The target was a SET domain-containing protein-lysine N-methyltransferase from an Omnitrophica bacterium.

Target sequence: MKKYPHLEVRVSDIHHRGVFAARDIKKGERIIEYTGRKLTAAQAERSDSDYLFQLNSRTFIDGKNTARYINHSCDENAIIKIERGHIWIDALRDIKKGEEIVYSYSYDLEESKDYPCACGTKKCVGYILDEVYWPVLKKLQEKQRQFPKPVLA

Starting minibinder, 63 residues: QILFANSFFFNLTRSEAYEIIYKDIYSFLADDDDDVDEEEIIDLTEIVLKKYLKKQYRYYFPR

Co-folded model of the target and the binder:
């Protein structure tokens, strides 16, 4: 029996693999929990995993289930809700069968320098960046300046 | 591969959160050796902090 019959992992136009709705999903529906190995902050610092999700100041989850393949979009259709130590991905709006499920990764300005965004949406700001920082990008545009390059590149 | 990186503001004072945001914006806008208008950085920091405070249910902060 398929553990997540409402989901399908396949090649994504955004990045490598993605998670897609295998049926219609209603706004507010609980889609999947982000689960895996719990790590302390010290363990997370030493980890080479690409799927670390910070639960709080002391605890990270090293993702091991299907949720780890959910990509970022600047026009997300899902949202993270943390309840009693569990990381839930809930539908932010109706998601049609075949649509890729995406949420915002909430990166800061320094991190975003290394992560151009290929989500392809009209709202795309060109980088994986928490929307709280989008006014900073608007100021950069007003000054006719380009997005800063990563320090090590 | 996509990294999930968060800073967790839940246990920070408003002043501590302000300092983290200010530093990030300052470093970002100063990367090209351009002159930095500190009043603009302060204004942007207040805007970003206000947005974070409204977003209490969605805290995903960089490491």
């Amino acid at each position: 029996m398929k553990k997540y019959p409402h989901l399908e992992v396949r090649v994504s136009d955004i990045h490598h693999r993605g998670v897609f709705a295998a049926r219609d999903i209603k706004k507010g529906e609980r889609i999947i929990e982000y689960t895996g190995r719990k790590l302390t902050a010290a363990q997370a610092e030493r980890s080479d995993s690409d799927y670390l999700f910070q639960l709080n100041s002391r605890t990270f989850i090293d993702g091991k289930n299907t949720a780890r393949y959910i990509n970022h979009s600047c026009d997300e259709n899902a949202i993270i809700k943390i309840e009693r130590g569990h990381i839930w991905i809930d539908a932010l709006r109706d998601i049609k069968k075949g649509e890729e499920i995406v949420y915002s990764y909430s990166y800061d300005l320094e991190e975003s320098k290394d992560y151009p965004c290929a989500c392809g949406t009209k709202k795309c700001v060109g980088y994986i960046l928490d929307e709280v920082y989008w006014p900073v990008l608007k100021k950069l545009q007003e000054k006719q300046r380009q997005f800063p390059k990563p320090v090590l590149a | 591969q996509i990294l999930f990186a968060n800073s967790f503001f839940f246990n920070l004072t408003r002043s501590e959160a302000y300092e983290i945001i200010y530093k990030d914006i300052y470093s970002f806008l100063a990367d090209d050796d351009d002159d930095v208008d500190e009043e603009e950085i302060i204004d942007l920091t207040e805007i970003v902090l206000k947005k974070y405070l409204k977003k209490q249910y969605r805290y995903y902060f960089p490491r």

Every structure and outcome described here was an in silico prediction, computed rather than measured.

When S7T/F28N was introduced, the predicted complex was weaker, and the starting design remained the running best. Phe28, on the binder's first helix, had sat among the target's Leu109, Lys113, Val136, Leu137, Leu140, Phe147 and Pro148. Asparagine kept only Leu109 and Leu140, and the binder shifted. Position 7, in the binder's N-terminal loop, made no lasting contact either way, so the likelier cause was a small amide in a broad, greasy pocket.

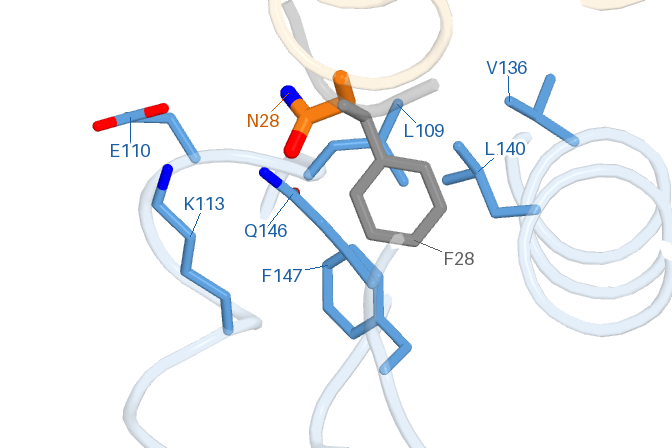
F28N near target Leu109, Val136, Leu140 and Phe147, with the old side chain gray, the new one orange and target residues blue. In every panel, a dashed line is a polar contact in that particular model; only those that persist from model to model count as bonds in the text.

With F4V/S7R/D32V, predicted binding improved, and this candidate became the running best. Arg7 formed salt bridges with the target's Asp108 and Glu111. On helix 1, Asp32 had only grazed target Arg145, whereas Val32 lay against Leu140 and Pro148 at the edge of the hydrophobic pocket. Val4 gave up the phenylalanine's packing against target Tyr34, Leu52, Phe53, Tyr103 and Tyr105, and the binder moved. The new charge pairs and nonpolar contacts may have outweighed that loss, though no substitution was tested alone.

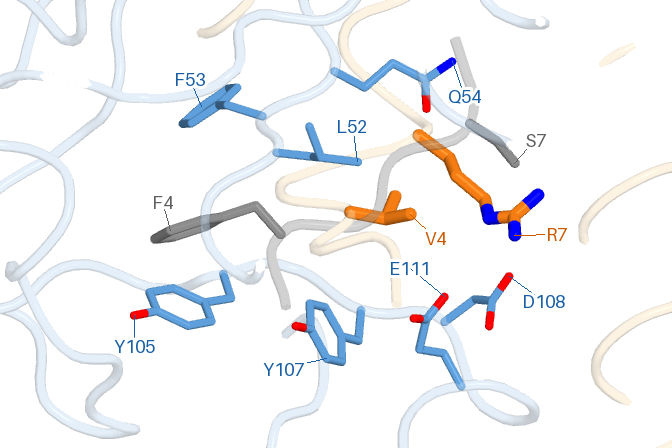
F4V and S7R with target Leu52, Phe53, Tyr105, Asp108 and Glu111.

The I2V/F28L/Y60M candidate was predicted to bind far less strongly than the running best and was dropped. Leu28 still met the target's Leu109, Lys113 and Phe147, but left Val136 and Leu140 for Gln146, and the binder's Val32 lost its hold on Leu140 and Pro148. Val2 lost the isoleucine's contact with target Phe60, while Met60, on the binder's second helix, lost a marginal one with Ile82. A poorly filled pocket seemed the best explanation, suggesting that hydrophobicity alone was not enough at position 28.

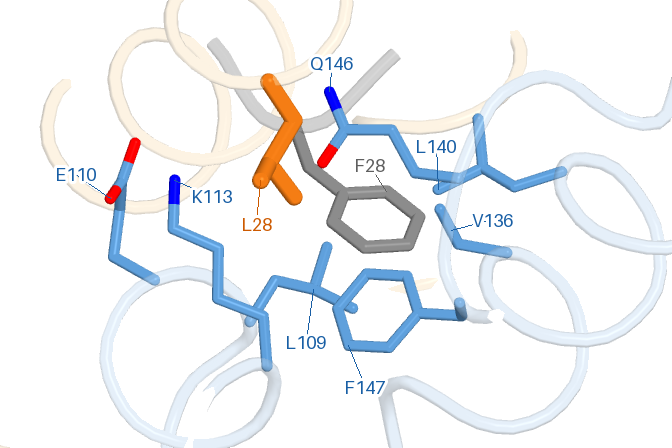
F28L with target Leu109, Lys113, Val136, Leu140, Gln146 and Phe147.

Modelled binding under F10Y/K55H/P62A was impaired, so the running best stood. Lys55, on helix 2, had formed a salt bridge with target Asp130; histidine stayed against Val132 but hydrogen-bonded to Glu131 instead. In the binder's loops, residue 10 moved from target Gln54 and Asn56 to Ile82, and Ala62 reached Glu83. Replacing a positive charge with a mostly neutral ring beside acidic residues may have cost more than these contacts returned.

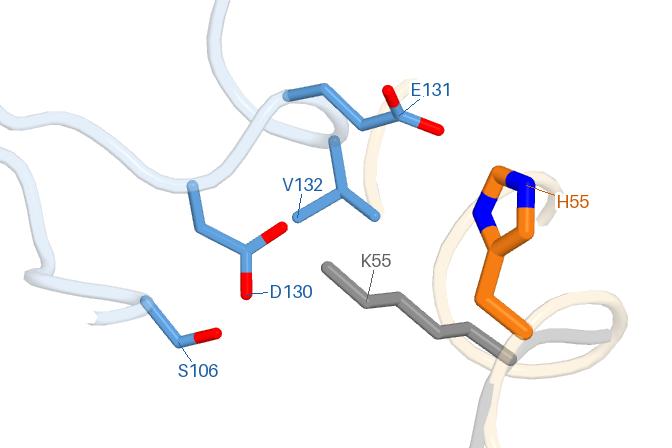
K55H with target Ser106, Asp130, Glu131 and Val132.

The F9L/V48F candidate was expected to bind far worse and was discarded. The binder could no longer be placed reliably, leaving no new contacts to read. In the running best, Phe9 only brushed target Gln54, whereas Val48 seated helix 2 against Val132 and Tyr133. A phenyl ring might have been too bulky for that close approach, although the loop substitution could also have contributed.

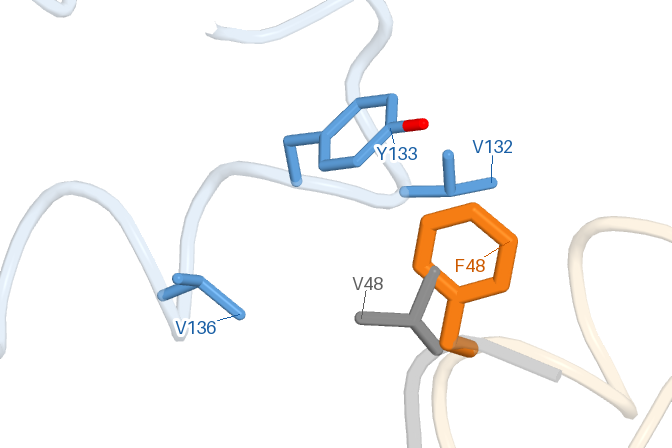
V48F with target Val132, Tyr133 and Val136.

Introducing F8L/K55Q/Y59I left the predicted complex about as tight as before, and the candidate was not kept. Leu8 lost the phenylalanine's contact with target Tyr133. Gln55 reduced the Asp130 salt bridge to a hydrogen bond but, unlike histidine, held on to that residue. Further along helix 2, Ile59 left target Ile79 for Ile80 and Ile82, pairing its backbone with the latter. Gains and losses may simply have cancelled.

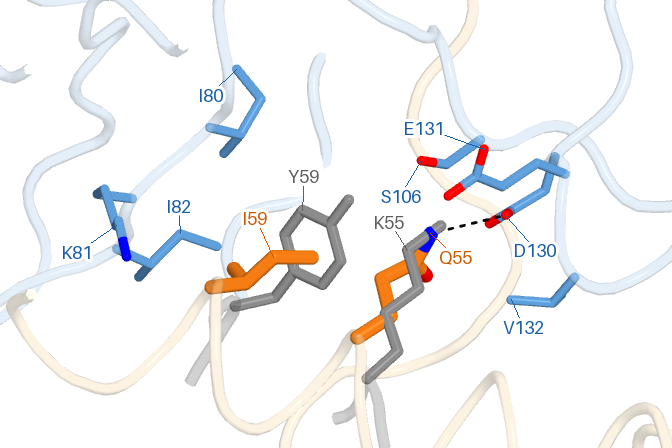
K55Q and Y59I with target Ile80, Ile82, Asp130 and Val132.

With S27K/F61K, computed binding held steady, and the running best was unchanged. Lys27, on helix 1, lay against target Glu110 but lost the serine's hydrogen bond and formed no salt bridge in return. Binder position 61 stayed clear of the target with either side chain. Merely placing a positive charge near a glutamate apparently bought little.

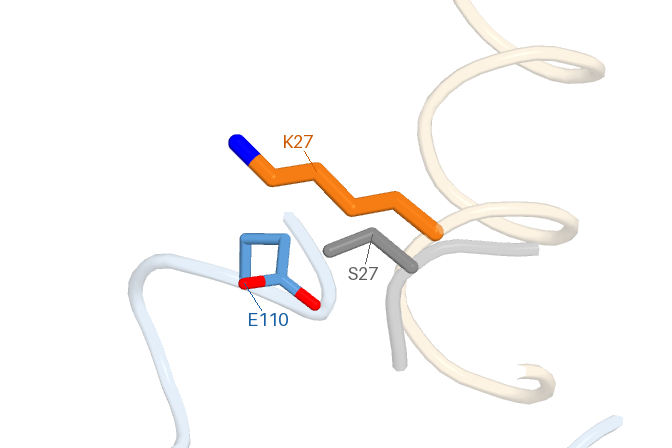
S27K beside target Glu110.

The Q1K/F10S/F28Y candidate was predicted to bind about as strongly as the running best and was set aside. Tyr28 kept the target's Leu109 and Lys113 and gained Leu137, though it lost Val136, Leu140 and Phe147. Lys1 traded target Tyr115 for a salt bridge with Asp48 and a hydrogen bond to the Ser47 backbone, while Ser10 fell out of contact. The pocket seemed to tolerate a ring shaped like phenylalanine's, unless the lysine was masking a loss.

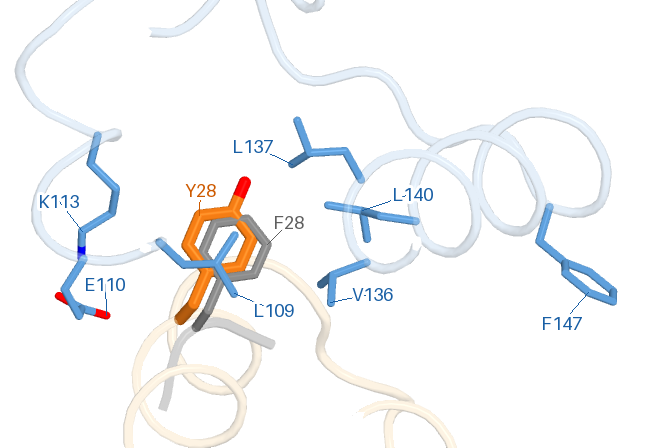
F28Y with target Leu109, Lys113, Val136, Leu137 and Leu140.

Predicted binding under F28W/E40D was severely impaired, and neither substitution was carried forward. The contacts did not explain so large a drop. Trp28 still met much of the pocket, although not target Phe147, and Asp40, on helix 2, paired with both Lys139 and Lys143. However, binder Ser27 lost target Glu110, and binder Asp24 no longer rested against Tyr133, so the larger indole may have disturbed the seating of helix 1.

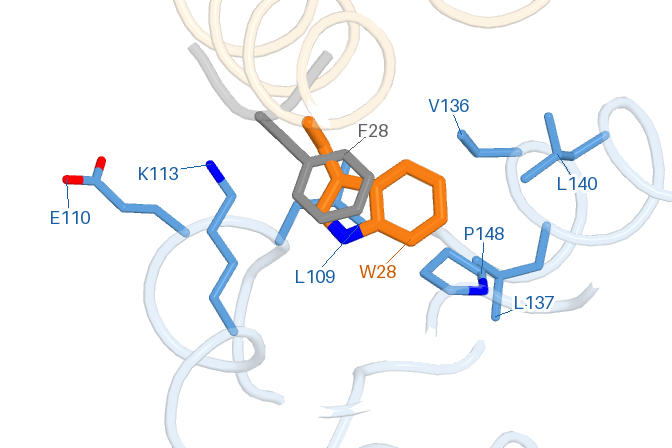
F28W with target Leu109, Lys113, Val136, Leu137 and Leu140.

The N6T/F10Q candidate was expected to bind about equally well and did not replace the running best. Binder residue 6 only skimmed the target, at Tyr105 and Ser106 before and at Gln54 afterwards. Gln10 exchanged the phenylalanine's packing against target Gln54 and Asn56 for glancing contacts with Asn56 and Ser57. An aromatic ring on that polar surface had probably been contributing little.

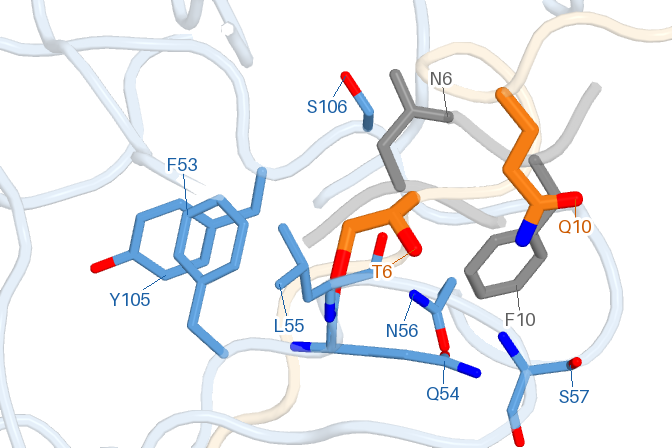
N6T and F10Q with target Gln54, Asn56, Ser57, Tyr105 and Ser106.

When D24I/E40K/F61E was introduced, the modelled complex was scarcely different in strength, and the running best stayed. On helix 1, Ile24 kept the packing against target Asp108, Leu109 and Tyr133, shedding both the aspartate's hydrogen bonds and its like-charge approach to Asp108 and Glu110. Lys40 turned a salt bridge with target Lys143 into a meeting of positive charges, while Glu61 gained a bridge to Lys81. These opposing electrostatic changes plausibly offset one another.

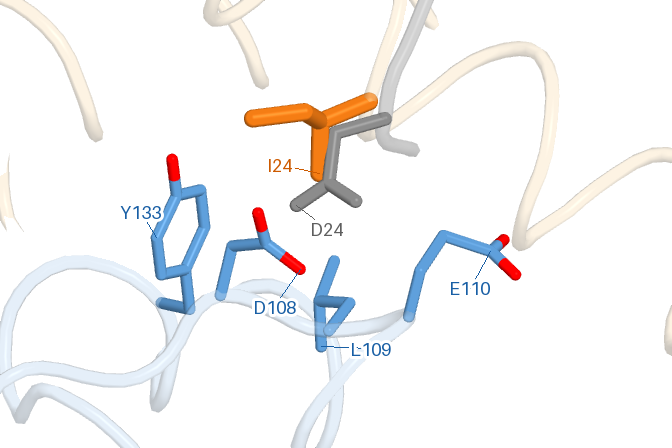
D24I with target Asp108, Leu109, Glu110 and Tyr133.

With Q1N/D33Q/R58Y, predicted binding stayed level, and the candidate was passed over. In the loop between the binder's helices, Asp33 had bridged to target Lys143 and Arg145. Glutamine instead hydrogen-bonded to Lys143 and lay along Leu140 and Arg145, perhaps a fair exchange. Asn1 left target Tyr115 and barely reached Asp50, and binder residue 58 remained at the fringe of Ile79 and Lys81.

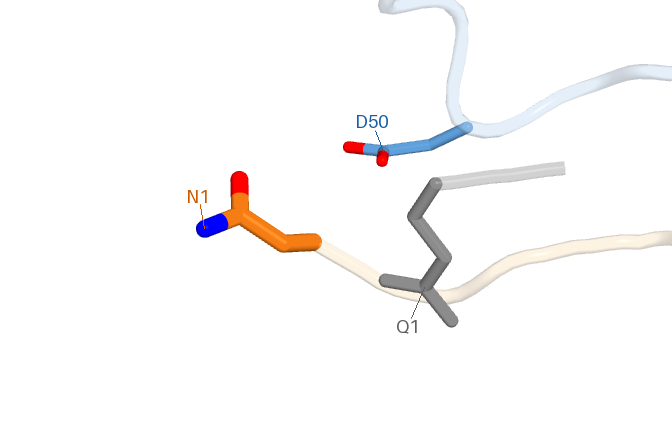
Q1N near target Asp50, with the old binder laid onto the new pose.

The N6Q/D31E candidate was computed to bind about as strongly as the running best, which was retained. Glu31, on helix 1, preserved the salt bridge to target Lys113, added packing against it and no longer crowded Glu110 with a like charge. Against that, the binder's Ser27 and Phe28 lost their hydrogen bonds to Glu110, possibly cancelling any benefit. Gln6 was as peripheral as the asparagine had been.

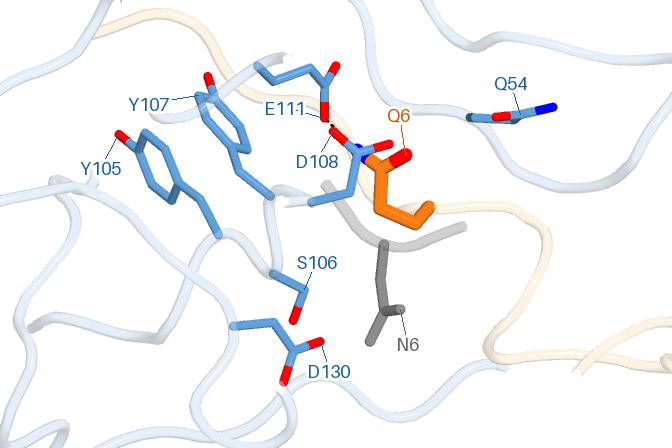
N6Q with target Gln54, Tyr105, Ser106 and Tyr107.

Modelled binding under D24L/I25E/K55Y was greatly impaired, and the candidate was rejected. No trustworthy placement emerged, so only the old contacts offered clues. Ile25 had rested on the target's Leu109 and Val136, where a glutamate would have had to bury its charge against hydrocarbon. That was the chief suspect, since isoleucine had been tolerated at binder position 24, but losing the bridge from Lys55 to target Asp130 could have added to the damage.

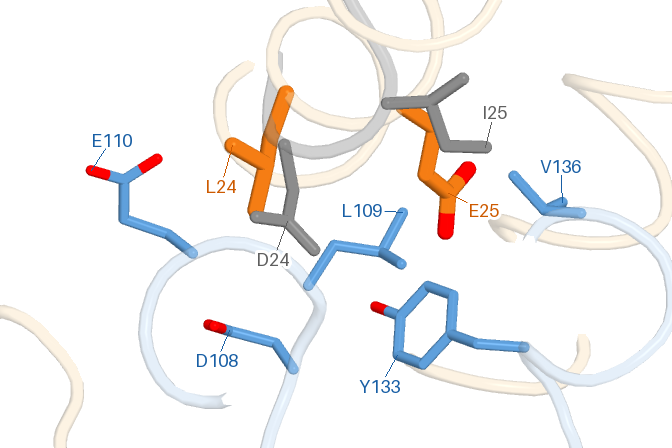
D24L and I25E with target Asp108, Leu109, Tyr133 and Val136.

The A5L/F61Y candidate was expected to bind about equally well and was not adopted. Ala5, in the N-terminal loop, had lightly touched target Tyr105, Ser106 and Tyr107, and leucine made firmer contact with Tyr107. Binder Tyr61, like the phenylalanine, found no steady partner. A little extra nonpolar contact at position 5 seemed insufficient to matter.

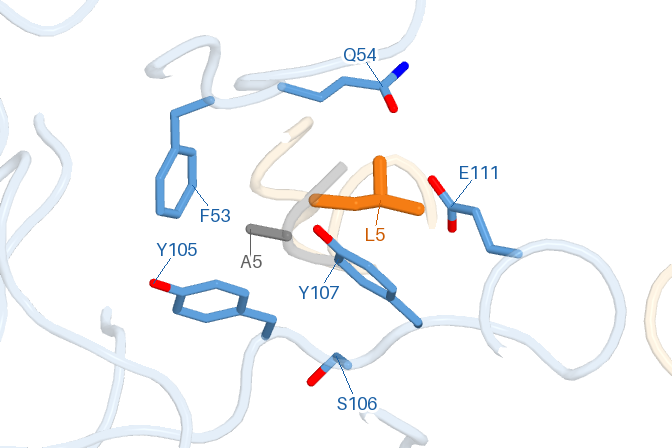
A5L with target Tyr105, Ser106 and Tyr107.

Introducing N6M/I21L/Y52L made the predicted complex neither clearly tighter nor weaker, leaving the running best in place. Each new side chain turned a marginal contact into real packing: Met6 against target Phe53 and Ile80, Leu21 on helix 1 against Tyr133, and Leu52 on helix 2 against Val132. But the binder shifted, and its Asp24 lost packing with Asp108 and Leu109 and a hydrogen bond to the Leu109 backbone. The local gains were apparently paid for elsewhere.

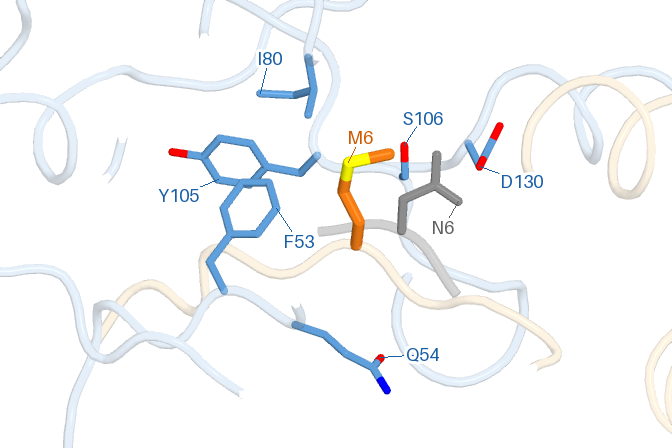
N6M with target Phe53, Gln54, Ile80 and Tyr105.

With I2R/A5K, predicted binding improved, and this candidate became the running best. Where alanine had hardly touched, Lys5 lay among the target's Tyr34, Tyr51, Leu52, Phe53 and Tyr105, hydrogen-bonding to Tyr105 and the Arg68 backbone. Such a site suits lysine, with rings to flank its aliphatic stem and oxygens to receive its amine. Arg2 left target Phe60 and hydrogen-bonded to the backbone of Ser47 and Ser49.

The loop's main chain also engaged, with binder residues 4, 5 and 6 bonding to target Tyr107, Leu52 and Gln54, respectively. Leucine at position 5 had done none of this, which suggested that reach and a charged tip mattered, though the contributions of Arg2 and Lys5 could not be separated.

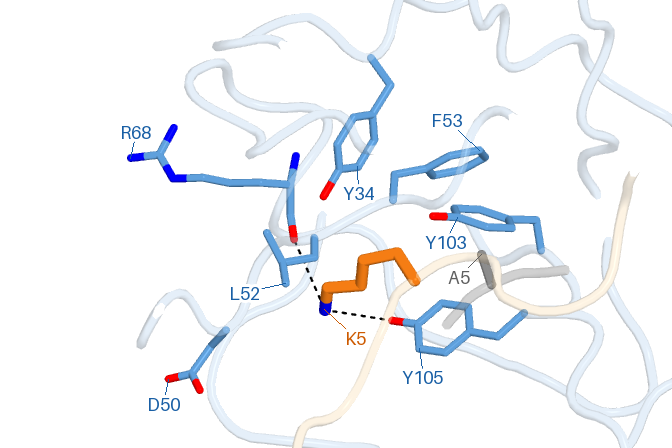
A5K with target Tyr34, Leu52, Phe53, Arg68 and Tyr105, with the old binder laid onto the new pose.

The N6Q/D24R candidate was predicted to bind about as strongly as the new running best and was not kept. Arg24 replaced the like-charge approach to target Asp108 with a salt bridge, but forfeited the aspartate's hydrogen bonds to the Leu109 and Glu110 backbone. Gln6 reached target Ile80 and Ser104, while the binder's Arg2 and Val4 lost backbone hydrogen bonds. As with isoleucine at position 24, relieving the repulsion seemed to come at a matching price.

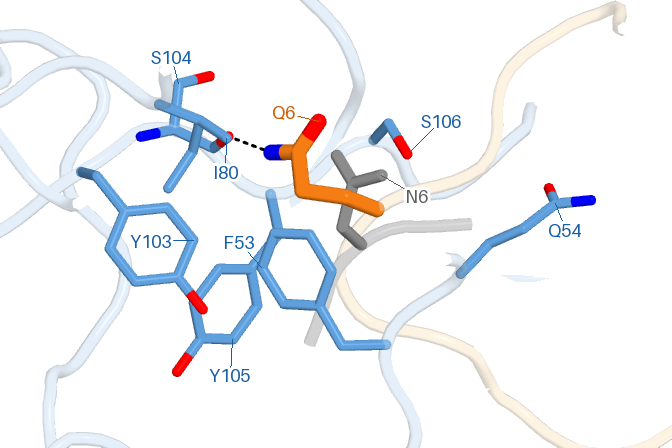
N6Q with target Phe53, Gln54, Ile80 and Ser104.

Computed binding under V36W/K55H/Y59M was impaired, and the running best stood. Trp36, between the helices, gained packing against target Lys139, Leu140 and Lys143. His55, however, kept only Val132, losing the lysine's salt bridges to Asp130 and Glu131 and its hydrogen bond to Ser106, and Met59 let go of target Ile79 and Ile80. Both candidates carrying His55 thus lost Asp130 and fared worse, which implicated that substitution without isolating it.

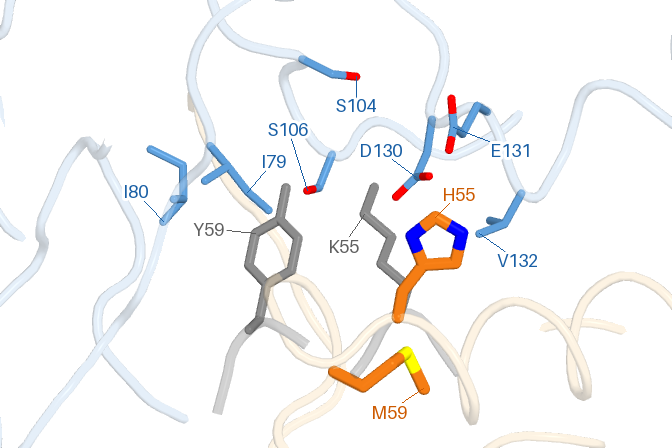
K55H and Y59M with target Ile79, Ile80, Ser106, Asp130, Glu131 and Val132.

The best design overall combined F4V/S7R/D32V with I2R/A5K, and was predicted to bind far better than the start, with a confidently modelled interface.

Final sequence: QRLVKNRFFFNLTRSEAYEIIYKDIYSFLADVDDDVDEEEIIDLTEIVLKKYLKKQYRYYFPR

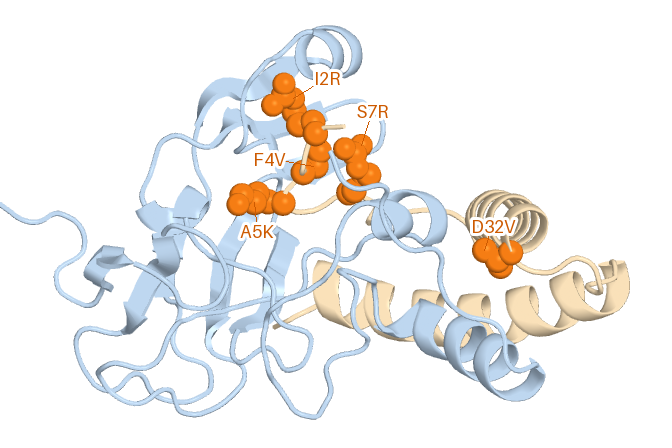
The whole final complex, with the target pale blue, the binder pale orange and the side chains that differ from the start as orange spheres.

Taken together, the predictions favored a binder that held this target with its N-terminal loop and both helices. In the loop they favored long, basic side chains: Lys5 in the aromatic site around target Tyr34, Phe53 and Tyr105, Arg2 at the Ser47 and Ser49 backbone, and Arg7 beside Glu111, supported by main-chain pairing with target Leu52 and Gln54.

On the helices they favored nonpolar side chains of the right size. The binder's Phe28, flanked by Ile25 and Val32, covered the pocket formed by target Leu109, Val136, Leu140, Phe147 and Pro148, while binder Leu44 and Val48 lay along target Val132, Tyr133 and Val136. Around that core they favored complementary charge, most clearly binder Lys55 facing Asp130 and Glu131. The binder's acidic residues at 31, 33 and 40 met basic partners but appeared more replaceable, as did positions 1, 6, 10, 24, 27 and 61.

The changes to avoid, each inferred from candidates with several substitutions, were asparagine, leucine or tryptophan at binder position 28, where only tyrosine was a tolerated replacement, along with an acidic residue at 25, a bulky ring at 48, and histidine or possibly tyrosine at 55.